Engineer: A phenylalanine stands out at this site, amid a cluster of aromatic side chains. The target is a toxin from Pseudomonadota, and the binder is an antibody Fv.

Target: MTAIELTKEAERDLIDIFLFGVEHFGVAQAERYSAALMAKIESAAANPSFGADYEFVRSGLRRYEATSHAIYYRPTEEGILVLRILHGRMDPACHLI

Starting design: VH: EVQLVESGGGLVQPKGSLKLSCATSGFTFSDYDMHWVRQAPGKDLEWVARILTKANGYATYYAASVKDRITISRDDSQSMLYLEMNSLRSEDTAMYYCVRLEINFGANGLDFWGQGTTLTVSS VL: EIQMTQTTSSLSASLGDRVTISCRASQDISGFLNWYQQQPDGAVKLLIYYADKLQSGVPSRFSGSGSGTDYSLTITNLEQEDIATYFCQQTYDIRYTFGGGTKLEIK

Predicted structure:
Amino acid sequence: MTAIELTKEAERDLIDIFLFGVEHFGVAQAERYSAALMAKIESAAANPSFGADYEFVRSGLRRYEATSHAIYYRPTEEGILVLRILHGRMDPACHLI
Amino acid sequence: EVQLVESGGGLVQPKGSLKLSCATSGFTFSDYDMHWVRQAPGKDLEWVARILTKANGYATYYAASVKDRITISRDDSQSMLYLEMNSLRSEDTAMYYCVRLEINFGANGLDFWGQGTTLTVSS
Amino acid sequence: EIQMTQTTSSLSASLGDRVTISCRASQDISGFLNWYQQQPDGAVKLLIYYADKLQSGVPSRFSGSGSGTDYSLTITNLEQEDIATYFCQQTYDIRYTFGGGTKLEIK
Repeated sequence: MTAIELTKEAERDLIDIFLFGVEHFGVAQAERYSAALMAKIESAAANPSFGADYEFVRSGLRRYEATSHAIYYRPTEEGILVLRILHGRMDPACHLI
Repeated sequence: EVQLVESGGGLVQPKGSLKLSCATSGFTFSDYDMHWVRQAPGKDLEWVARILTKANGYATYYAASVKDRITISRDDSQSMLYLEMNSLRSEDTAMYYCVRLEINFGANGLDFWGQGTTLTVSS
Repeated sequence: EIQMTQTTSSLSASLGDRVTISCRASQDISGFLNWYQQQPDGAVKLLIYYADKLQSGVPSRFSGSGSGTDYSLTITNLEQEDIATYFCQQTYDIRYTFGGGTKLEIK
């Protein structure tokens, strides 16, 4: 059984990504993209080793590319904790607390 | 005017080594993931390697067909992309393209391609 | 790695025709698929991204469609300049694999 937990920041990131998509690309594309992001989060939860080791940014951190965004997470006993979901060009060191 | 100019191709012997270069201009090179794509004569395009930005630790990814023989690298200060190839084989004979990746809300794409440089491994 | 298959390697058509080129992925890629045009001189151009979005400067007679594992590129009102080889590519995984290409020729 896999568990997906999101920080408050990661939940906000998903909302912000959707709203940005609606504003710039329309509702249909934003919905399609958000569904794909969720599928990638589920994939990372099922296979926590799929993400690349990002220890150079933070202890235990992993990064899984979700096309134009990246999922920053830590493996947990039952799945993953999603810390942030950032645009692929963003520097994770500047955006993780 | 984005420009990508490959160089360093030529004729090499089997088991030899070669380093390809790509000089870039017209964009902030350090902000972009970069790729190498190759095409053997009369064959398909084959994705070869990707290198991420400094923010992502310059992480590298390789096609299974070339893993352990090829190293992608970049020099952000000179806006240069490189591909170092060792233990060359006849199947490495190809045109090699330097390619920029654009990332845009699901609309990711290899949007600018160089003219290519030819590597020929003598048989 | 995700395998991309274009079962038709060569296609002949007449000017003015409508042609459809198919591409299949080895797994669901959620619409993260691009189409590229390679001219006879070797120059490569991005045509379609995200399965169905037209790149700037590409004529509207090009269109893309598909979902899941099955995708297609459609060219209407075929013109001489459309003589090229067409490649699909998945952008779902970090390792952007290509299909084998479909060469379009004029009868």

Analyst: Structures and binding effects here are all computed; no binder has been made or tested. That phenylalanine is F25. Target residues go unprefixed, while H: and L: mark the binder's heavy and light chains, each numbered sequentially.

Engineer: In CDR-H1, H:D31 grazes R89; in CDR-H3, H:G106 hydrogen-bonds to S68 through its backbone. Does H:D31S+H:G106P strengthen the hold?

Analyst: Yes, predicted binding strengthens, making this the current lead. Serine still grazes R89, proline packs against F25 and Y33, and H:A107 takes over the S68 bond. Proline may also stiffen the loop, though neither mutation is isolated.

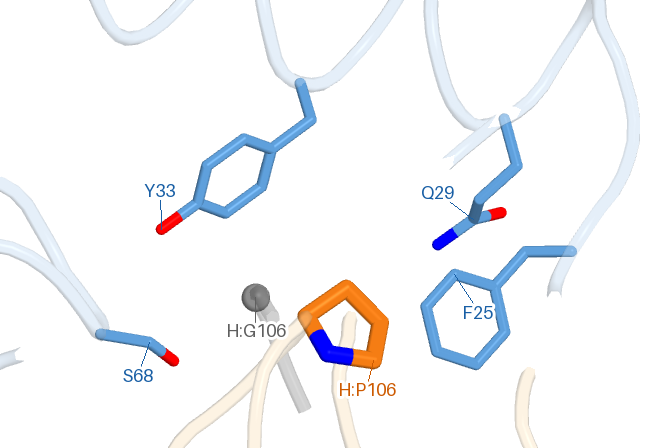
H:G106P near F25, Q29, Y33 and S68, with the old side chain gray, the new orange and target residues blue. Each close-up shows one of several predicted models, with close polar atoms joined by dashes; the text follows the consensus of the predictions, so the two can differ.

Engineer: H:S31 skims R89, and L:Y92 in CDR-L3 packs against K40 and makes a backbone bond to it. Would ordering H:S31W+L:Y92V give me a better binder?

Analyst: No, a worse one is predicted. Tryptophan adds no contact, and valine keeps the bond but loses the packing. Lysine's long stem may need a broader partner.

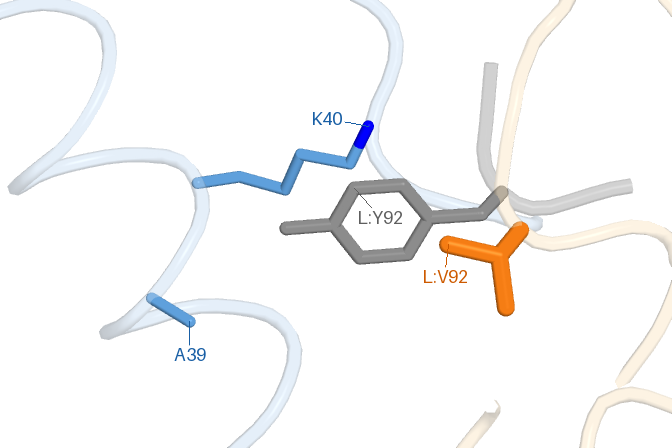
L:Y92V beside A39 and K40.

Engineer: H:A107 in CDR-H3 has that S68 bond, and L:K53 in CDR-L2 brushes Q29. What is the expected effect of H:A107W+L:K53N?

Analyst: It is expected to enhance binding and becomes the current lead. Asparagine hydrogen-bonds to Q29 and removes a positive charge near R32, which may help. Tryptophan hardly meets S68, though nearby H:I103 and H:F105 gain packing.

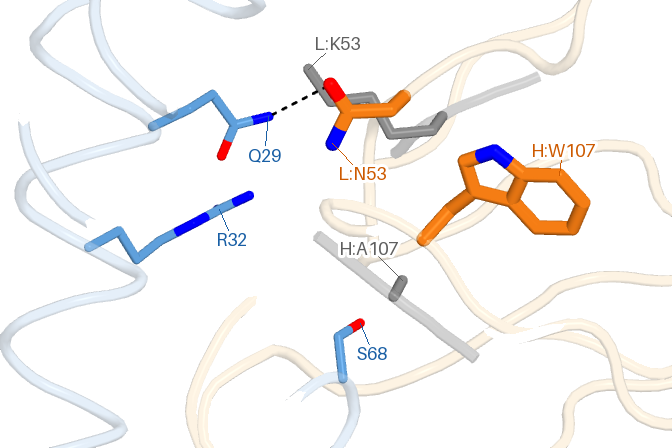
L:K53N+H:A107W with Q29, R32 and S68.

Engineer: In CDR-L2, L:Y50 lies against Q29, R32 and Y33, bonding to Y33's backbone, and L:N53 bonds to Q29. Should I expect a boost from L:Y50V+L:N53D?

Analyst: No, expect a decline. Both new residues make only glancing contact. Valine is probably too short to cover this helix face.

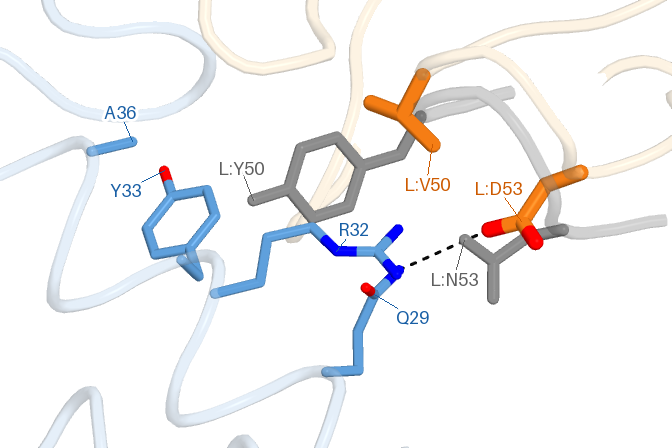
L:Y50V+L:N53D facing Q29, R32, Y33 and A36.

Engineer: H:I103 in CDR-H3 rests on S68, H87 and R89, while L:Y96 in CDR-L3 grazes E65. Does H:I103F+L:Y96V compromise binding?

Analyst: Yes, in the prediction. Phenylalanine reaches more of the target, including E65 and T67, but valine has no stable contact, and H:N56 loses a bond to R63. The larger ring may displace its neighbors.

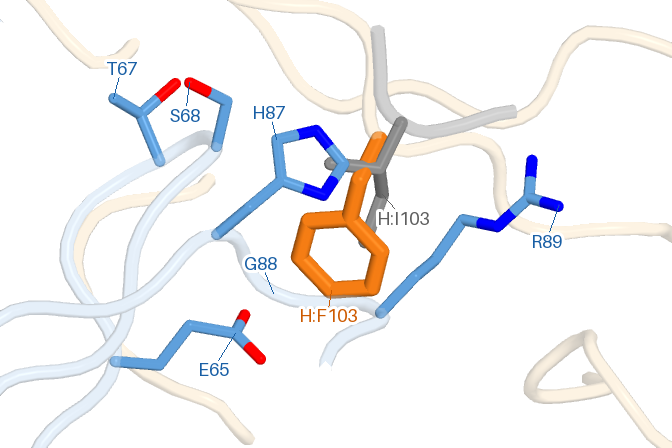
H:I103F among E65, T67, S68, H87, G88 and R89.

Engineer: H:N56 in CDR-H2 hydrogen-bonds to Y54 and R63, and L:Y50 still covers Q29, R32 and Y33. Does H:N56Q+L:Y50F show enhanced affinity?

Analyst: Yes, predicted affinity is enhanced, and this becomes the current lead. Glutamine keeps both bonds and adds others to Y72 and the M90 backbone, plausibly through its extra length. Phenylalanine packs against F25, R32 and Y33, so the hydroxyl seems dispensable. Either mutation could be responsible.

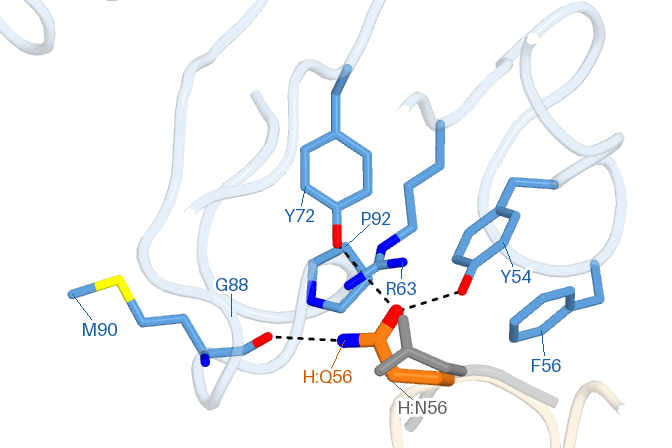
H:N56Q with Y54, R63, Y72 and M90.

Engineer: L:G31 in CDR-L1 has no lasting contact; L:D52 in CDR-L2 bonds to Q29 and forms a salt bridge with R32. Does L:G31R+L:D52E strengthen the hold?

Analyst: No, predicted binding gets far weaker. The variant has no reliable placement, so contacts cannot explain it. Crowding or repulsion near R32 is only a guess.

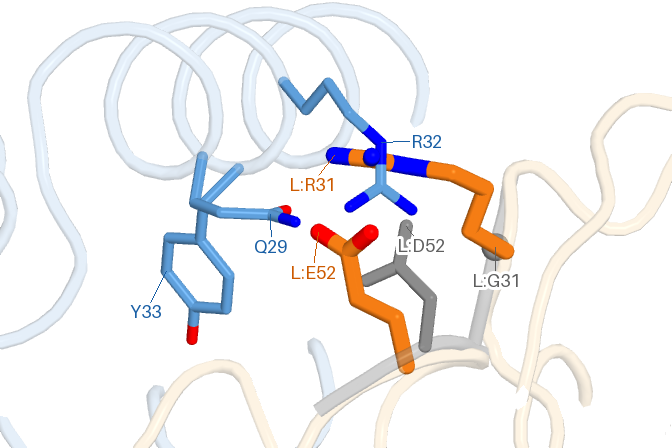
L:G31R+L:D52E laid onto the earlier design's pose, near Q29, R32 and Y33.

Engineer: H:L52 in CDR-H2 skims Y54 and R63, and H:N104 in CDR-H3 skims H87. Would H:L52F+H:N104I be a better binder to order?

Analyst: No, it is predicted to be worse. Both replacements remain marginal, and H:F105 loses its backbone bond to H87, perhaps because branched isoleucine shifts the loop.

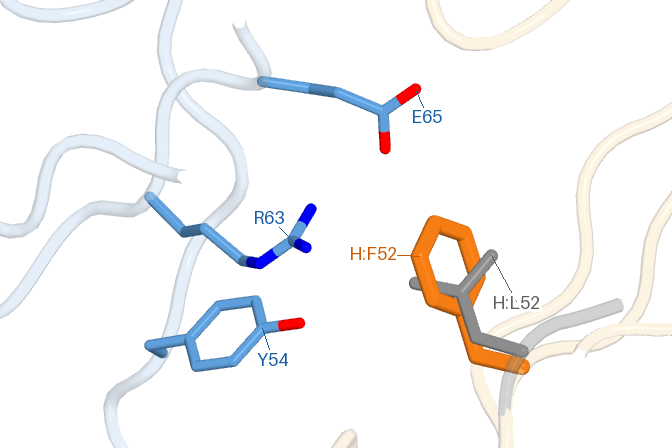
H:L52F near Y54, R63 and E65.

Engineer: In CDR-H3, H:F105 nestles among I17, F20, G21, F25, Y33, S68 and H69, and H:N108 touches T67. In short, what should H:F105D+H:N108Y do?

Analyst: It is expected to diminish binding greatly. Aspartate packs only against F20 and H87, while tyrosine adds a bond to E65. A small, charged group likely suits this largely hydrophobic pocket poorly.

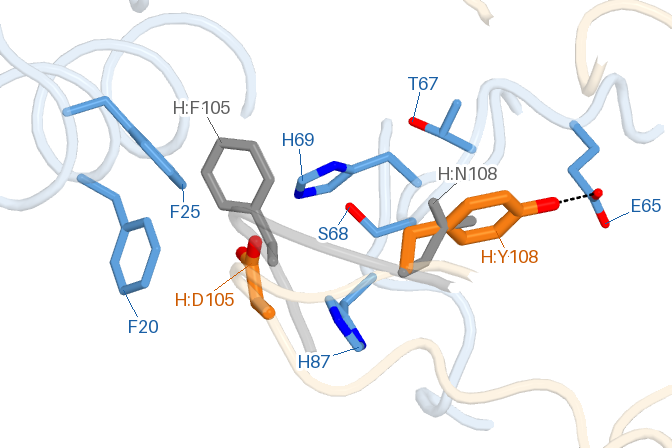
H:F105D+H:N108Y with F20, F25, E65, T67, S68, H69 and H87.

Engineer: H:E102 in CDR-H3 forms a salt bridge with R89, and L:S30 in CDR-L1 touches A36. Should H:E102Y+L:S30L boost binding?

Analyst: No, expect essentially no change. Tyrosine only brushes R89, while leucine packs against A39 and K40. Either the bridge is dispensable or the new packing offsets its loss.

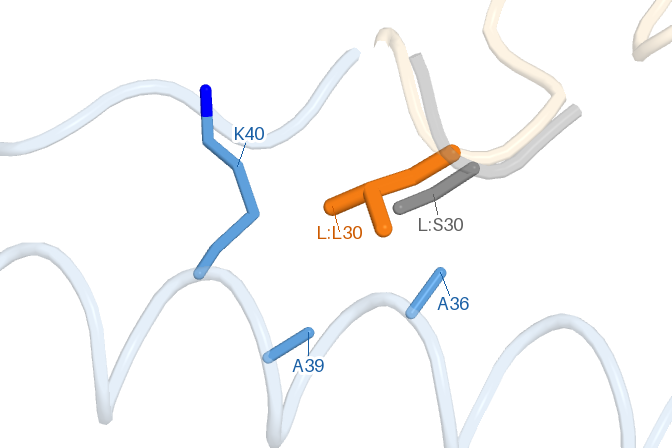
L:S30L beside A36, A39 and K40.

Engineer: H:E102 therefore still pairs with R89, and L:I94 in CDR-L3 leans on E65. Does H:E102K+L:I94L compromise binding?

Analyst: Yes, severely, according to the prediction. Lysine finds no stable partner, leucine hardly reaches E65, and H:Y32 stops packing against R89. Since tyrosine is tolerated, repulsion from R89 seems likelier than the missing bridge alone.

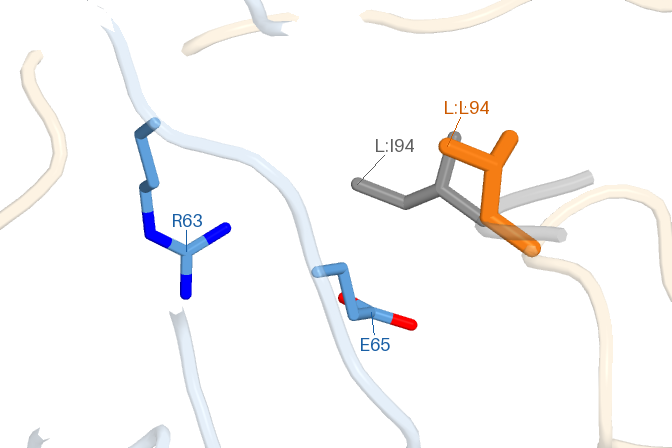
L:I94L near R63 and E65.

Engineer: H:R50 in CDR-H2 forms a salt bridge with E65, and H:P106 now rests on H24 and F25. Does H:R50G+H:P106N enhance affinity?

Analyst: No, predicted affinity is greatly diminished. Glycine loses the bridge. Asparagine bonds to Q29 and touches F25 and Y33, but H:F105 loses part of its packing. Both the lost charge pair and a looser loop could contribute.

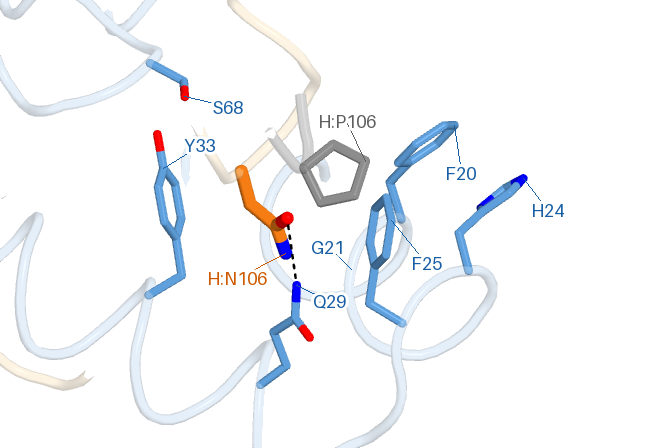
H:P106N among H24, F25, Q29 and Y33.

Engineer: H:Y32 in CDR-H1 packs against R89 and hydrogen-bonds to it, while H:N104 skims H87. Does H:Y32N+H:N104H strengthen the hold?

Analyst: No, predicted binding stays roughly where it is. Asparagine only grazes R89, and histidine only grazes H87. The tyrosine's contacts apparently matter little, perhaps because other residues also hold R89.

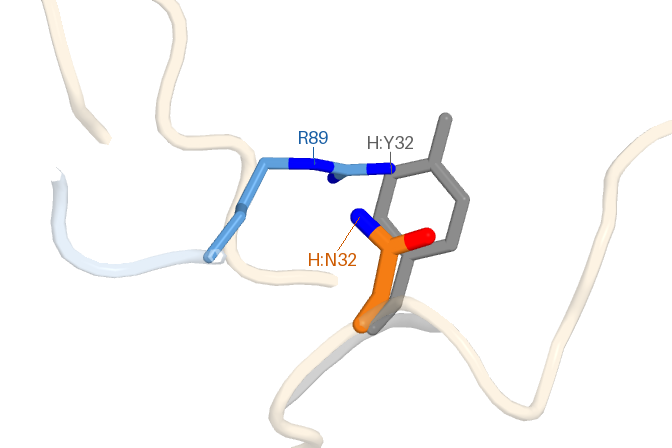
H:Y32N beside R89.

Engineer: H:F105 fills its pocket, and L:F32 in CDR-L1 spans Y33, A36, K40 and T67. Would ordering H:F105G+L:F32I give me a better binder?

Analyst: No, a much worse one is predicted. Glycine keeps only the backbone bond to H87, and isoleucine reaches only T67. Losing both rings probably strips away much of the hydrophobic contact.

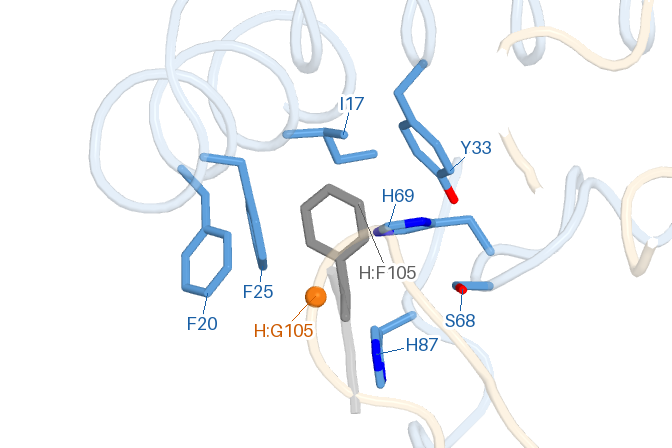
H:F105G with I17, F20, F25, Y33, S68, H69 and H87.

Engineer: L:F50 covers F25, R32 and Y33, and L:I94 leans on E65. What is the expected effect of L:F50Q+L:I94H?

Analyst: It is expected to diminish binding sharply. No dependable pose emerges, so the cause is uncertain. A need for a ring at L:50 would fit the valine variant too.

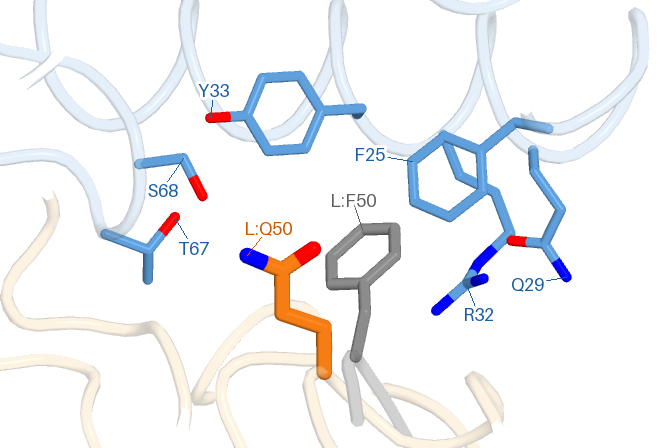
L:F50Q laid onto the earlier design's pose, near F25, Q29, R32 and Y33.

Engineer: H:S31 now makes a backbone bond to R89, and framework residue L:Y49 touches F25. Should I expect a boost from H:S31P+L:Y49F?

Analyst: No, expect about the same binding. Proline loses the bond and phenylalanine keeps the F25 contact, suggesting that neither the bond nor the hydroxyl contributes much.

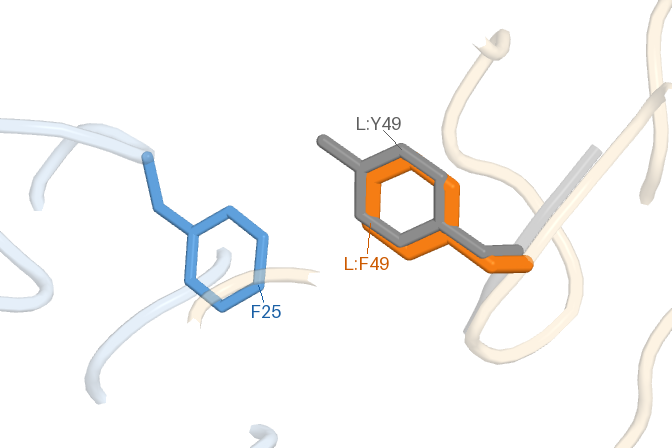
L:Y49F beside F25.

Engineer: L:Y49 and L:N53 both lie against F25. Does L:Y49F+L:N53M compromise binding?

Analyst: No, it is predicted to roughly match the current lead. Methionine packs against F25 and Q29, while phenylalanine loses steady contact. This edge seems to tolerate rearranged packing.

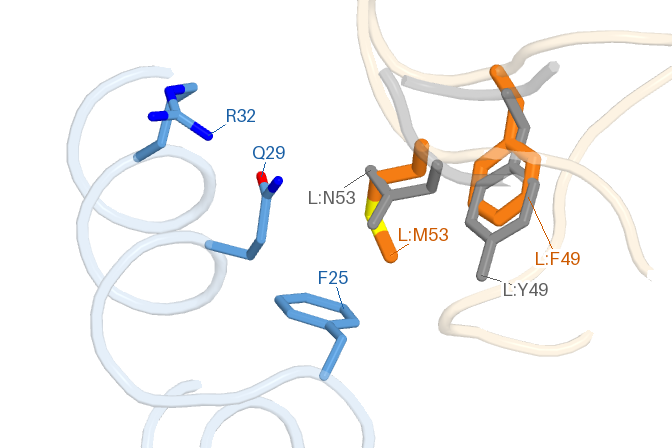
L:Y49F+L:N53M with F25, Q29 and R32.

Engineer: H:I103 packs against S68, H87 and G88, with a backbone bond to R89; L:F32 spans Y33, A36, K40 and T67. Does H:I103E+L:F32Y enhance affinity?

Analyst: No, predicted affinity is much diminished. Glutamate loses the packing and sits near E65, which probably repels it. Tyrosine bonds to the A36 backbone but leaves Y33, so it may share the blame.

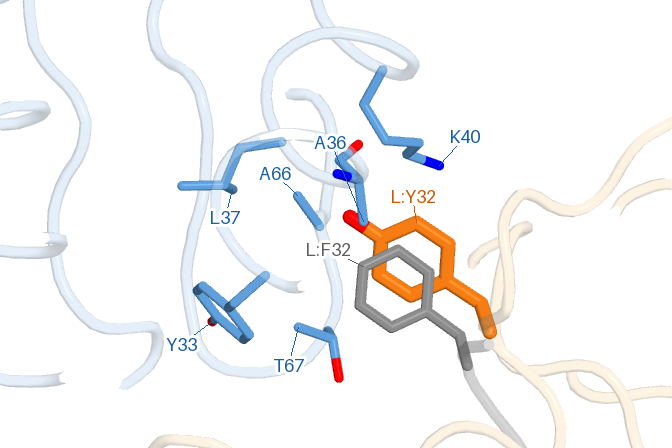
L:F32Y among Y33, A36, K40, A66 and T67.

Engineer: Which design is best overall?

Analyst: The one carrying H:D31S+H:N56Q+H:G106P+H:A107W+L:Y50F+L:K53N. It is predicted to bind far better than the start, with a confidently modelled interface.

Final design: VH: EVQLVESGGGLVQPKGSLKLSCATSGFTFSSYDMHWVRQAPGKDLEWVARILTKAQGYATYYAASVKDRITISRDDSQSMLYLEMNSLRSEDTAMYYCVRLEINFPWNGLDFWGQGTTLTVSS VL: EIQMTQTTSSLSASLGDRVTISCRASQDISGFLNWYQQQPDGAVKLLIYFADNLQSGVPSRFSGSGSGTDYSLTITNLEQEDIATYFCQQTYDIRYTFGGGTKLEIK

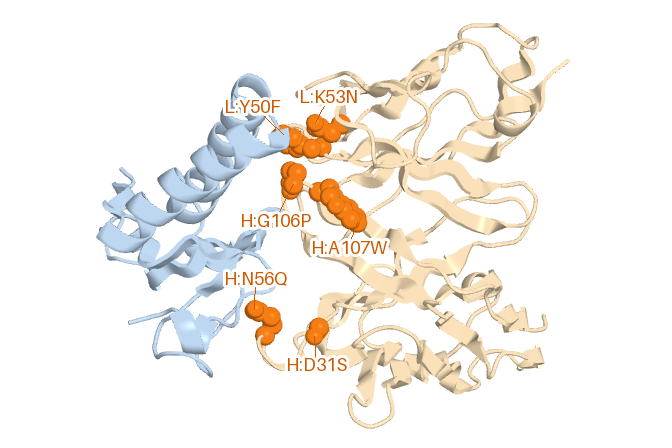
The final complex, with the target pale blue, the binder pale orange and side chains that differ from the start as orange spheres.

Engineer: What does this target want from a binder?

Analyst: Mutations come in pairs, so single-position preferences are inferred. The predictions favor rings against the target's helices: phenylalanine at H:105 in the pocket lined by I17, F20, F25 and Y33, aromatics at L:32 and L:50, and proline at H:106. Elsewhere they favor isoleucine at H:103, glutamine at H:56 reaching Y54, R63 and Y72, and tyrosine at L:92 against K40. They also favor keeping H:R50 opposite E65 and L:D52 opposite R32.

H:32, L:30, L:49 and L:53 appear to allow some variation. The predictions disfavor small or polar replacements for the central rings, a positive charge at H:102 beside R89, and a negative charge at H:103 beside E65.